# Replacements in an antibody Fv against ribosomal protein L7A

The target is large subunit ribosomal protein L7A from Bacillota.

Target sequence: MFNELKNHKVIGVKQTIKTLKGLCGDEEIIVYVADDAENSVLSSLLKVTEELNIEVQRVATMKELGELCGIDVGAAAALLFKQ

Starting Fv, numbered sequentially along each chain: VH: EVQLQQSGAELVKPGASVKLSCTASGFGIFNLYLHWVKQRPEQGLEWIGRIYLKRGSTKYDPKFQGKATITADTSSNTAYLQLSSLTSEDTAVYYCARDLNKNYWGQGTTLTVSS VL: DIVLTQSQKFMSTSVGDRVSVTCKASQNVLFALAWYQQKPGQSPKALIYSASYRYSGVPDRFTGSGSGTDFTLTISNVQSEDLAEYFCQQSLSRITTFGGGTKLEIK

The two are predicted to dock like this:
Amino acid sequence: MFNELKNHKVIGVKQTIKTLKGLCGDEEIIVYVADDAENSVLSSLLKVTEELNIEVQRVATMKELGELCGIDVGAAAALLFKQ
Amino acid sequence: EVQLQQSGAELVKPGASVKLSCTASGFGIFNLYLHWVKQRPEQGLEWIGRIYLKRGSTKYDPKFQGKATITADTSSNTAYLQLSSLTSEDTAVYYCARDLNKNYWGQGTTLTVSS
Amino acid sequence: DIVLTQSQKFMSTSVGDRVSVTCKASQNVLFALAWYQQKPGQSPKALIYSASYRYSGVPDRFTGSGSGTDFTLTISNVQSEDLAEYFCQQSLSRITTFGGGTKLEIK
Repeated sequence: MFNELKNHKVIGVKQTIKTLKGLCGDEEIIVYVADDAENSVLSSLLKVTEELNIEVQRVATMKELGELCGIDVGAAAALLFKQ
Repeated sequence: EVQLQQSGAELVKPGASVKLSCTASGFGIFNLYLHWVKQRPEQGLEWIGRIYLKRGSTKYDPKFQGKATITADTSSNTAYLQLSSLTSEDTAVYYCARDLNKNYWGQGTTLTVSS
Repeated sequence: DIVLTQSQKFMSTSVGDRVSVTCKASQNVLFALAWYQQKPGQSPKALIYSASYRYSGVPDRFTGSGSGTDFTLTISNVQSEDLAEYFCQQSLSRITTFGGGTKLEIK
């Protein structure tokens, strides 16, 4: 995990969707999704990202995304605020 | 269908200012980021900055602070790049782009700064 | 600013060859690295996002790899239309930056 970047982050599909729907301004963000997550888990998130023109980046696995987020478990999605 | 049309080539003298334009057709610019990118001959691409018109907010690479000013006019669906105190280092092609990673780039505007 | 370094400014190759273009970031950019192609006289065109994912319509002979600070664009079975300049670009920071570019010449 890169503490040097000092990015605020939100972990999980539901939390990411909630954050995206609550954006009020010119927040610059990246949404990460894991390729091995089920499509049914990600579909609502990906629809919201398309509607809002949000940058989506991919990681190979939920395990890898969890590690990038500094957690012991896998994550299907996360949101980072750009610095 | 969707296009960014940039203003024509400019030939200007050192010390002057210039205002380049980028007009969108097929979409409104209010809810998106519009970026300006500089490319000098035999040089790479340099991001200048972007505007998010909904908030009127801009962000610039520090290298262009004081050199570049990005503005926009919703009524004409047009973004502008103003460059001040021109020098030969400002001779370049300038691109506007929608969201960079969506492959919607203008055709480029050539600016030549020459005495 | 996050500096992206493409150490090869020029590369020369032949049709059918395999060539690799490298990009090194001054800081970890996770997977937020894209590759652009700019053919002579044209605007840049995005090829790769998220380090390794191709945009729609990009031939699968273009592959991206790497993460963190070290990234590679590989062009397999090079075609004459691949004559272009190639740039990496990071989007982790609000201040986005491009690499210096690598010009690919085809013999």

All structures and binding outcomes here are computed predictions, and none comes from an assay.

## Heavy-chain Lys102→Tyr / light-chain Arg94→Asn

Heavy-chain Lys102, in CDR-H3, only grazes target Asn53. Light-chain Arg94, in CDR-L3, rests against target Glu28, Lys82 and Gln83 and hydrogen-bonds to the Lys82 backbone. The mutant is predicted to bind far more weakly than the starting design and has no reliable pose. Losing two positive charges near acidic target residues may matter, but the replacements cannot be judged separately.

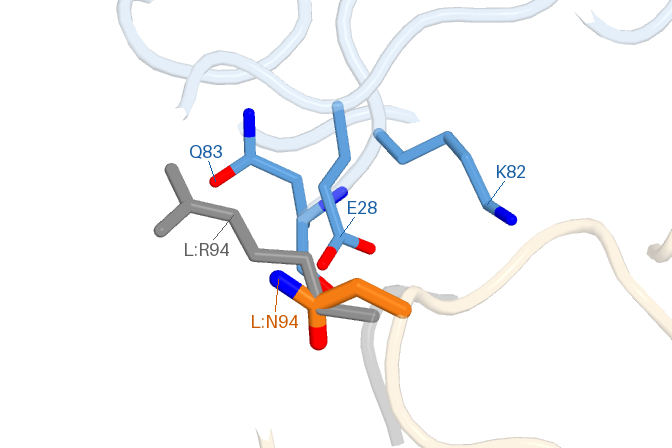
Light-chain Arg94→Asn near target Glu28, Lys82 and Gln83, with the old side chain gray, the new one orange and target residues blue. Each close-up shows one of several predicted models, with close polar atoms joined by dashes; the text follows the consensus of the predictions, so the two can differ.

## Light-chain Leu30→Gly / Arg94→Ile

Light-chain Leu30, in CDR-L1, leans on target Phe2, and Arg94 lies against the target's C-terminus. This pair comes out far behind in the prediction, with no trustworthy placement. Glycine removes a hydrophobic contact and isoleucine puts a nonpolar group among polar ones, so either could be responsible.

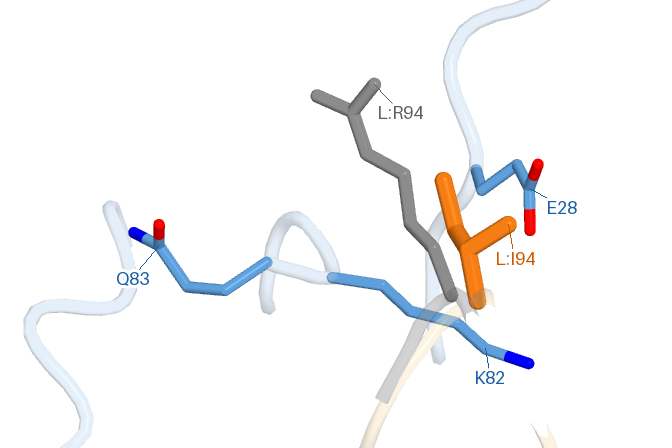
Light-chain Arg94→Ile, overlaid on the earlier pose, with target Glu28, Lys82 and Gln83.

## Heavy-chain Lys102→Gln / light-chain Tyr53→Asp

Light-chain Tyr53, in CDR-L2, hydrogen-bonds to target Asp35 and lies against Asp35 and Arg58; heavy-chain Lys102 has only its faint contact with target Asn53. The mutant is much inferior by the score, and its pose is uncertain. Aspartate gives up the ring and could repel Asp35, although the lysine replacement may contribute.

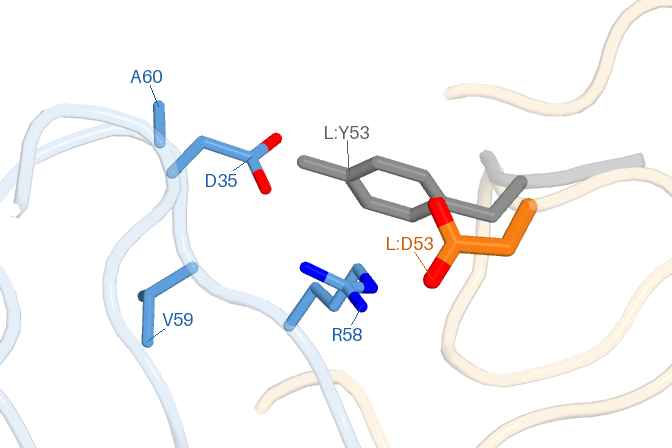
Light-chain Tyr53→Asp, overlaid on the earlier pose, with target Asp35, Arg58, Val59 and Ala60.

## Light-chain Leu92→Phe

Light-chain Leu92, in CDR-L3, brushes target Ile30, Tyr32, Leu80, Lys82 and Gln83. The replacement is predicted to be neutral, and the starting design remains the current lead. Phenylalanine makes similarly glancing contacts, while heavy-chain Arg98 gains a hydrogen bond to target Asn53. Extra hydrophobic bulk apparently finds no snug fit here.

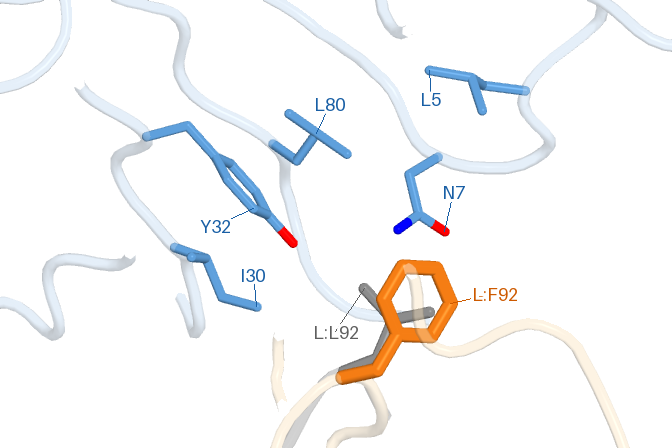
Light-chain Leu92→Phe with target Leu5, Asn7, Ile30, Tyr32 and Leu80.

## Light-chain Arg94→Thr

Light-chain Arg94, which contacts target Glu28, Lys82 and Gln83, now changes alone. The mutant is predicted to bind more tightly and becomes the current lead. Threonine touches the same residues, but the hydrogen bond moves from the Lys82 backbone to that of Gln83. Positive charge is evidently dispensable, and a short branched side chain with a hydroxyl may suit the target's terminus. Asparagine and isoleucine each lack part of that combination, though neither was tested alone.

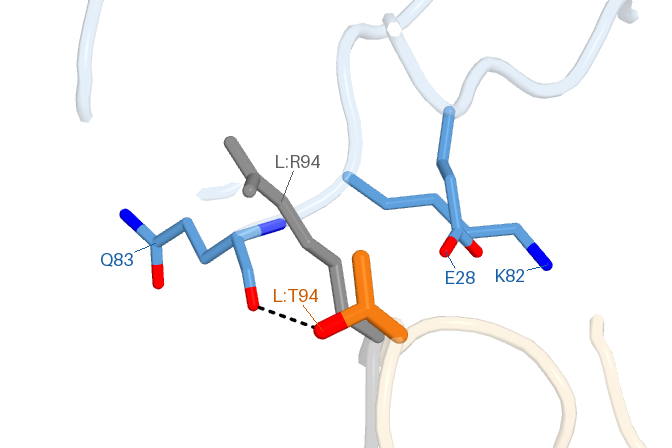
Light-chain Arg94→Thr with target Glu28, Lys82 and Gln83.

## Light-chain Ser91→Leu

Light-chain Ser91, in CDR-L3, hydrogen-bonds to target Glu55 and Gln57 and, through its backbone, to Lys82. Leucine is predicted to be strongly deleterious, leaving no dependable pose. It has no hydroxyl to offer and probably crowds this polar site.

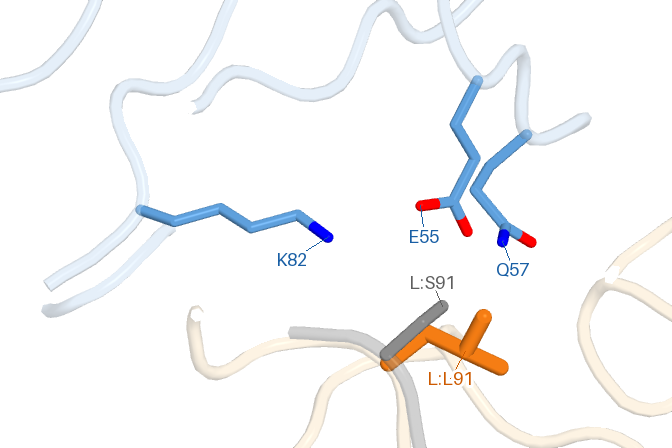
Light-chain Ser91→Leu, overlaid on the earlier pose, with target Glu55, Gln57 and Lys82.

## Light-chain Tyr53→Arg

Light-chain Tyr53 spans target Asp35 and Arg58, hydrogen-bonding to the former. With arginine, the mutant falls far behind the current lead in the prediction and cannot be placed reliably. Since the site holds both charges, a side chain attracted to one may be repelled by the other, whereas a neutral ring can lie against both.

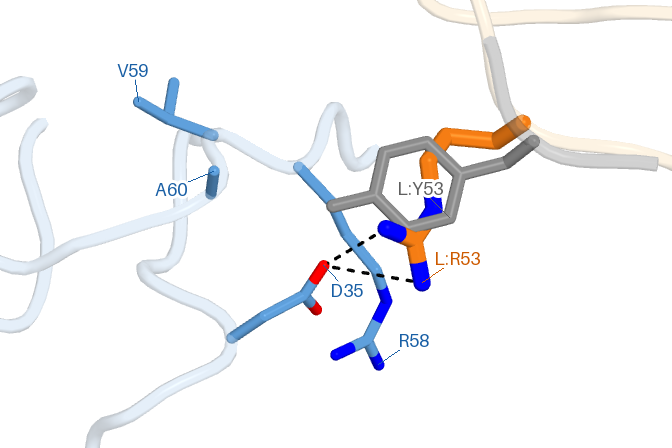
Light-chain Tyr53→Arg with target Asp35, Arg58, Val59 and Ala60.

## Heavy-chain Arg50→His / Arg55→Ser

In CDR-H2, heavy-chain Arg50 forms a salt bridge with target Glu28, while Arg55 hydrogen-bonds to the target's Cys24 backbone and covers Gly25. Predicted binding is much weaker, and no convincing pose emerges. Both new residues are shorter and largely uncharged, which probably loosens the hold on this acidic loop.

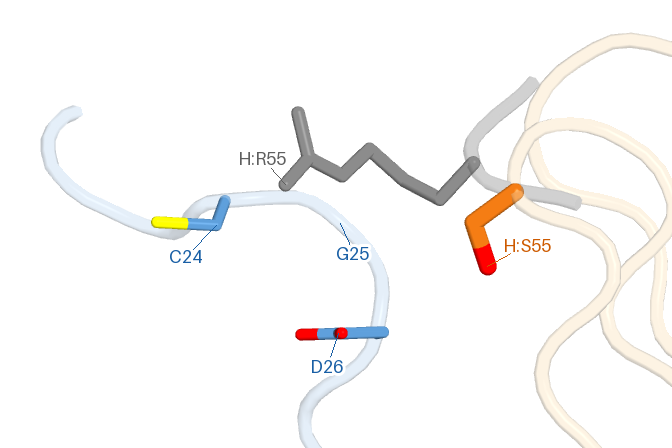
Heavy-chain Arg55→Ser with target Cys24, Gly25 and Asp26.

## Heavy-chain Tyr33→Arg / Arg50→Lys

In the current lead, heavy-chain Tyr33 of CDR-H1 only skims target Glu27, Glu28 and Asn53, and Arg50 pairs with Glu28. The mutant is superior by the score, so both replacements are carried forward.

Arg33 hydrogen-bonds to the target's Asp26 and Glu27 backbones and rests on Glu28, while Lys50 preserves the salt bridge. Heavy-chain Tyr52 and Arg55 gain contacts with the same loop, though heavy-chain Asp99 loses its bond to target Asn53. Added positive charge and hydrogen-bond donors plausibly suit the loop, but neither replacement is isolated.

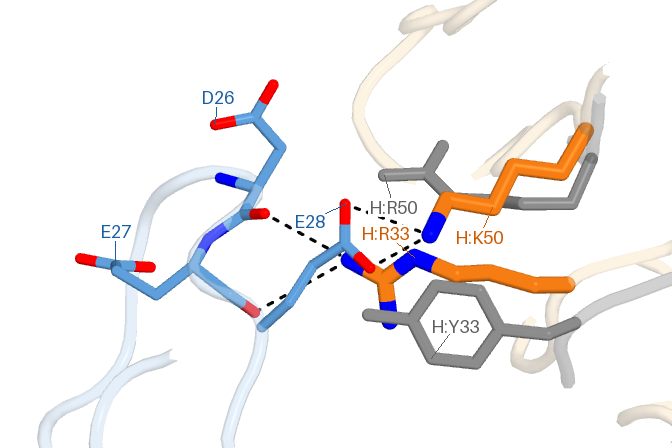
Heavy-chain Tyr33→Arg / Arg50→Lys with target Asp26, Glu27 and Glu28.

## Heavy-chain Leu32→Pro / light-chain Tyr53→Lys

Heavy-chain Leu32, in CDR-H1, sits against target Asn53, and light-chain Tyr53 against target Asp35 and Arg58. The prediction puts this mutant far behind. Lysine forms a salt bridge with Asp35, but proline hardly reaches Asn53, and heavy-chain Asn31 and Arg33 lose hydrogen bonds. Proline may distort CDR-H1, and the missing ring may also cost something. A new salt bridge does not guarantee a better design.

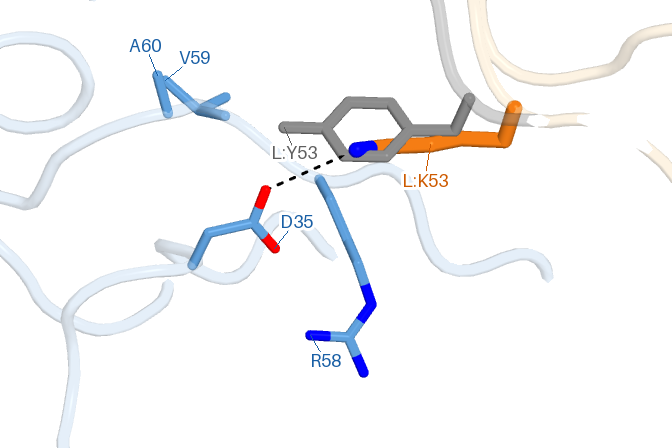
Light-chain Tyr53→Lys with target Asp35, Arg58, Val59 and Ala60.

## Heavy-chain Arg55→Ser / light-chain Ser50→Gln

Heavy-chain Arg55 lies along target Cys24 to Asp26, bonding to the backbone. Light-chain Ser50, in CDR-L2, touches target Gln57 and hydrogen-bonds to the Arg58 backbone. The pair is predicted to be highly deleterious, with no credible pose. Serine probably lacks arginine's reach, and glutamine may be too long to sit so near the target strand.

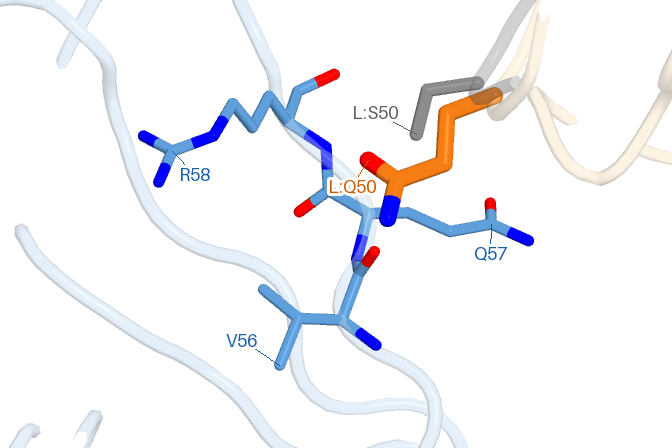
Light-chain Ser50→Gln, overlaid on the earlier pose, with target Val56, Gln57 and Arg58.

## Heavy-chain Asp99→Leu / light-chain Leu92→Gln

Heavy-chain Asp99, in CDR-H3, scarcely meets target Asn53, and light-chain Leu92 loosely borders several target residues, including Tyr32. The mutant comes out ahead in the prediction and takes over as the current lead.

Gln92 hydrogen-bonds to target Tyr32, while Leu99 has no stable target contact. Heavy-chain Asn31, Ser57 and Leu100 gain contacts with target Asn53, Asp26 and Glu55, respectively. The gain could reflect glutamine's new bond, the removal of a negative charge near an acidic surface, or both.

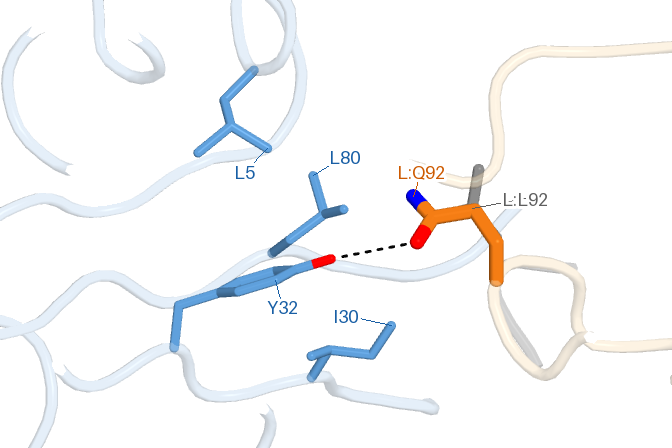
Light-chain Leu92→Gln with target Leu5, Ile30, Tyr32 and Leu80.

## Light-chain Tyr49→Phe

Light-chain Tyr49, a framework residue, lies against target Arg58. Predicted binding is essentially unchanged, and the current lead keeps tyrosine. Phenylalanine makes the same contact, suggesting that the hydroxyl adds little.

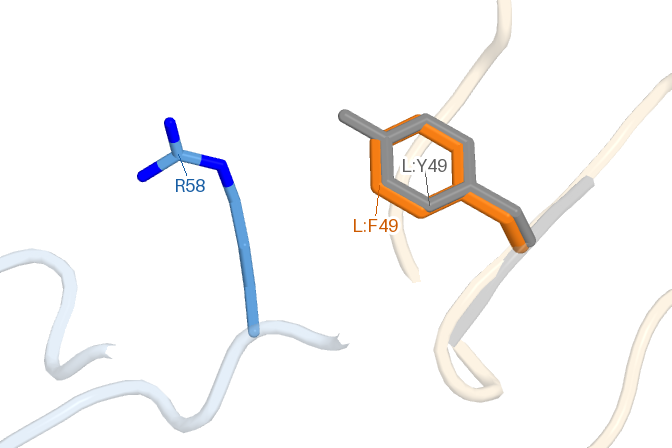
Light-chain Tyr49→Phe with target Arg58.

## Heavy-chain Leu32→Ser / light-chain Tyr49→Val

Heavy-chain Leu32 contacts target Asn53, and light-chain Tyr49 contacts target Arg58. By the score, this mutant is far inferior. Serine only grazes Asn53, and valine loses steady contact with the target. Heavy-chain Arg33 trades its bonds to the acidic loop for one to the Asn53 backbone, and heavy-chain Lys50 ends up near the like-charged target Lys82. The smaller side chains may let the interface slip.

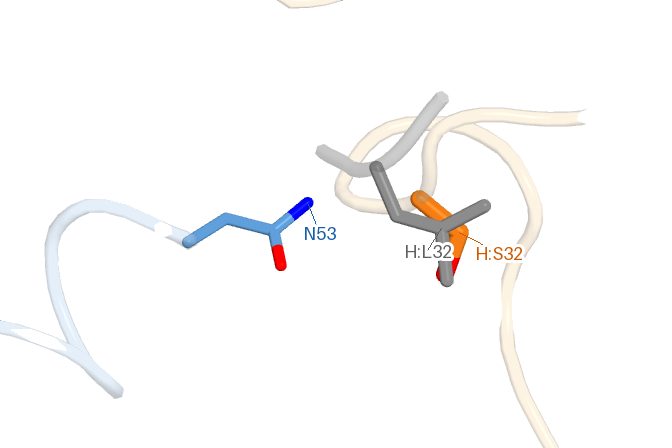
Heavy-chain Leu32→Ser with target Asn53, the earlier binder overlaid on the new pose.

## Heavy-chain Tyr52→Asp / light-chain Ser93→Thr

Heavy-chain Tyr52, in CDR-H2, rests on target Asp26; light-chain Ser93, in CDR-L3, lightly touches target Lys82 and Gln83. The mutant is predicted to bind more weakly. Threonine behaves much like serine, but aspartate makes no lasting contact. Heavy-chain Asn31 and Leu32 lose their hold on target Asn53 as CDR-H1 picks up contacts with target Leu52. Repulsion from Asp26 is a plausible, unproven cause.

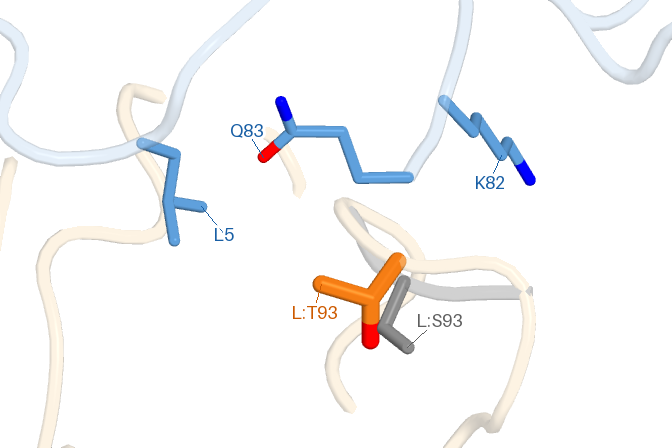
Light-chain Ser93→Thr with target Leu5, Lys82 and Gln83.

## Heavy-chain Leu100→Phe / light-chain Phe31→Tyr

Heavy-chain Leu100, in CDR-H3, leans on target Glu55. Light-chain Phe31, in CDR-L1, nestles among target Tyr32, Val59, Glu64 and Leu68. The prediction shows a tie, so neither replacement is kept. Both retain the old contacts, and tyrosine adds a hydrogen bond to Glu64, perhaps merely replacing one with water.

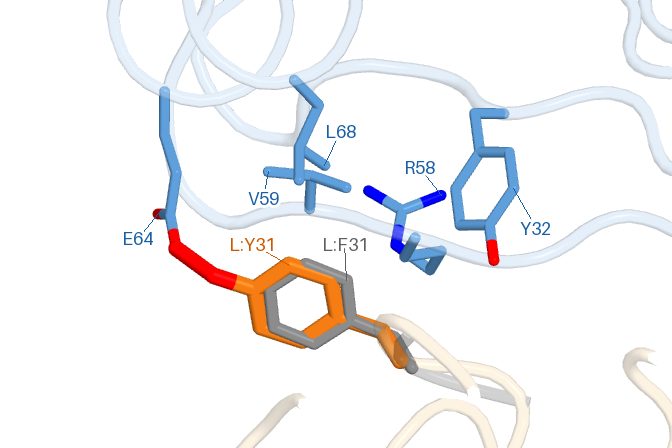
Light-chain Phe31→Tyr with target Tyr32, Arg58, Val59, Glu64 and Leu68.

## Heavy-chain Asn31→Ser / light-chain Gln92→Met

Heavy-chain Asn31 hydrogen-bonds to target Asn53 through both side chain and backbone, and light-chain Gln92 bonds to target Tyr32. Much weaker binding is predicted for this mutant. Serine makes only faint contacts, methionine settles against target Leu80, and heavy-chain Arg33 and Arg55 lose some contacts with the acidic loop. The new hydrophobic contact apparently cannot offset the lost hydrogen bonds.

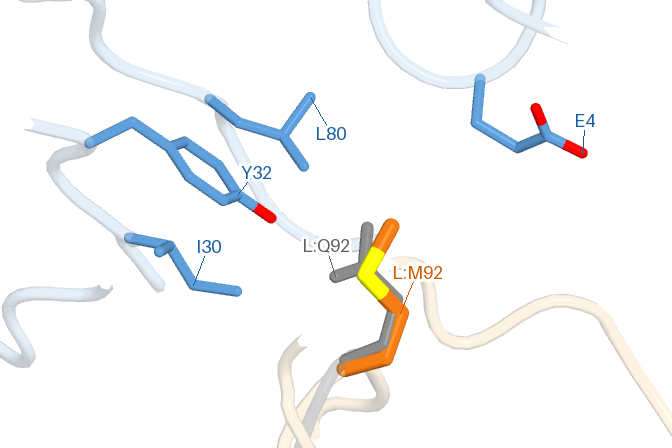
Light-chain Gln92→Met with target Glu4, Ile30, Tyr32 and Leu80.

## The final design

The best design carries heavy-chain Tyr33→Arg / Arg50→Lys / Asp99→Leu and light-chain Leu92→Gln / Arg94→Thr. It is predicted to bind far more tightly than the starting design, with a confidently modelled interface.

Final sequence: VH: EVQLQQSGAELVKPGASVKLSCTASGFGIFNLRLHWVKQRPEQGLEWIGKIYLKRGSTKYDPKFQGKATITADTSSNTAYLQLSSLTSEDTAVYYCARLLNKNYWGQGTTLTVSS VL: DIVLTQSQKFMSTSVGDRVSVTCKASQNVLFALAWYQQKPGQSPKALIYSASYRYSGVPDRFTGSGSGTDFTLTISNVQSEDLAEYFCQQSQSTITTFGGGTKLEIK

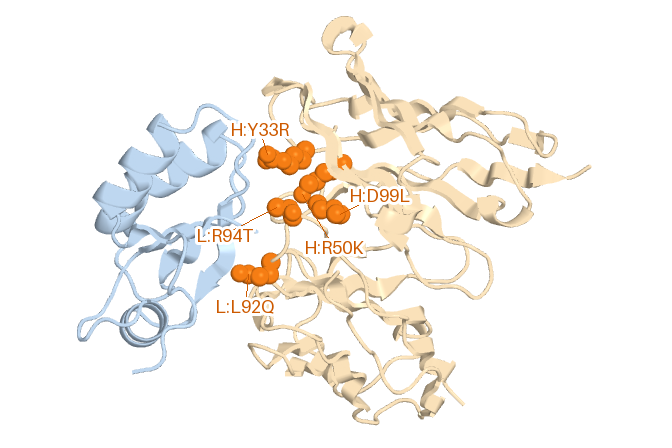
The final complex, with the target pale blue, the binder pale orange and side chains that differ from the start as orange spheres.

## What the target asks of a binder

At the target's acidic loop, Cys24 to Glu28, the predictions favor long, positive side chains at heavy-chain 33, 50 and 55, with tyrosine at 52. Target Asn53 is held by heavy-chain Asn31, Leu32 and Arg98, and heavy-chain Lys102 pairs with target Glu50 in the final model.

Along the target strand around Gln57, they favor small hydroxyl-bearing residues at light-chain 50 and 91. Aromatic rings suit light-chain 49 and 53 beside target Arg58, and light-chain 31 at the patch around target Val59. Light-chain Gln92 supplies a partner for target Tyr32, and Thr94 fits the target's C-terminus.

The predictions argue against bulk at light-chain 91 and charge in place of light-chain Tyr53. Less certainly, because those replacements came in pairs, they disfavor an acidic residue at heavy-chain 52 and shorter side chains at heavy-chain 31, 32 and 55 or light-chain 30 and 49.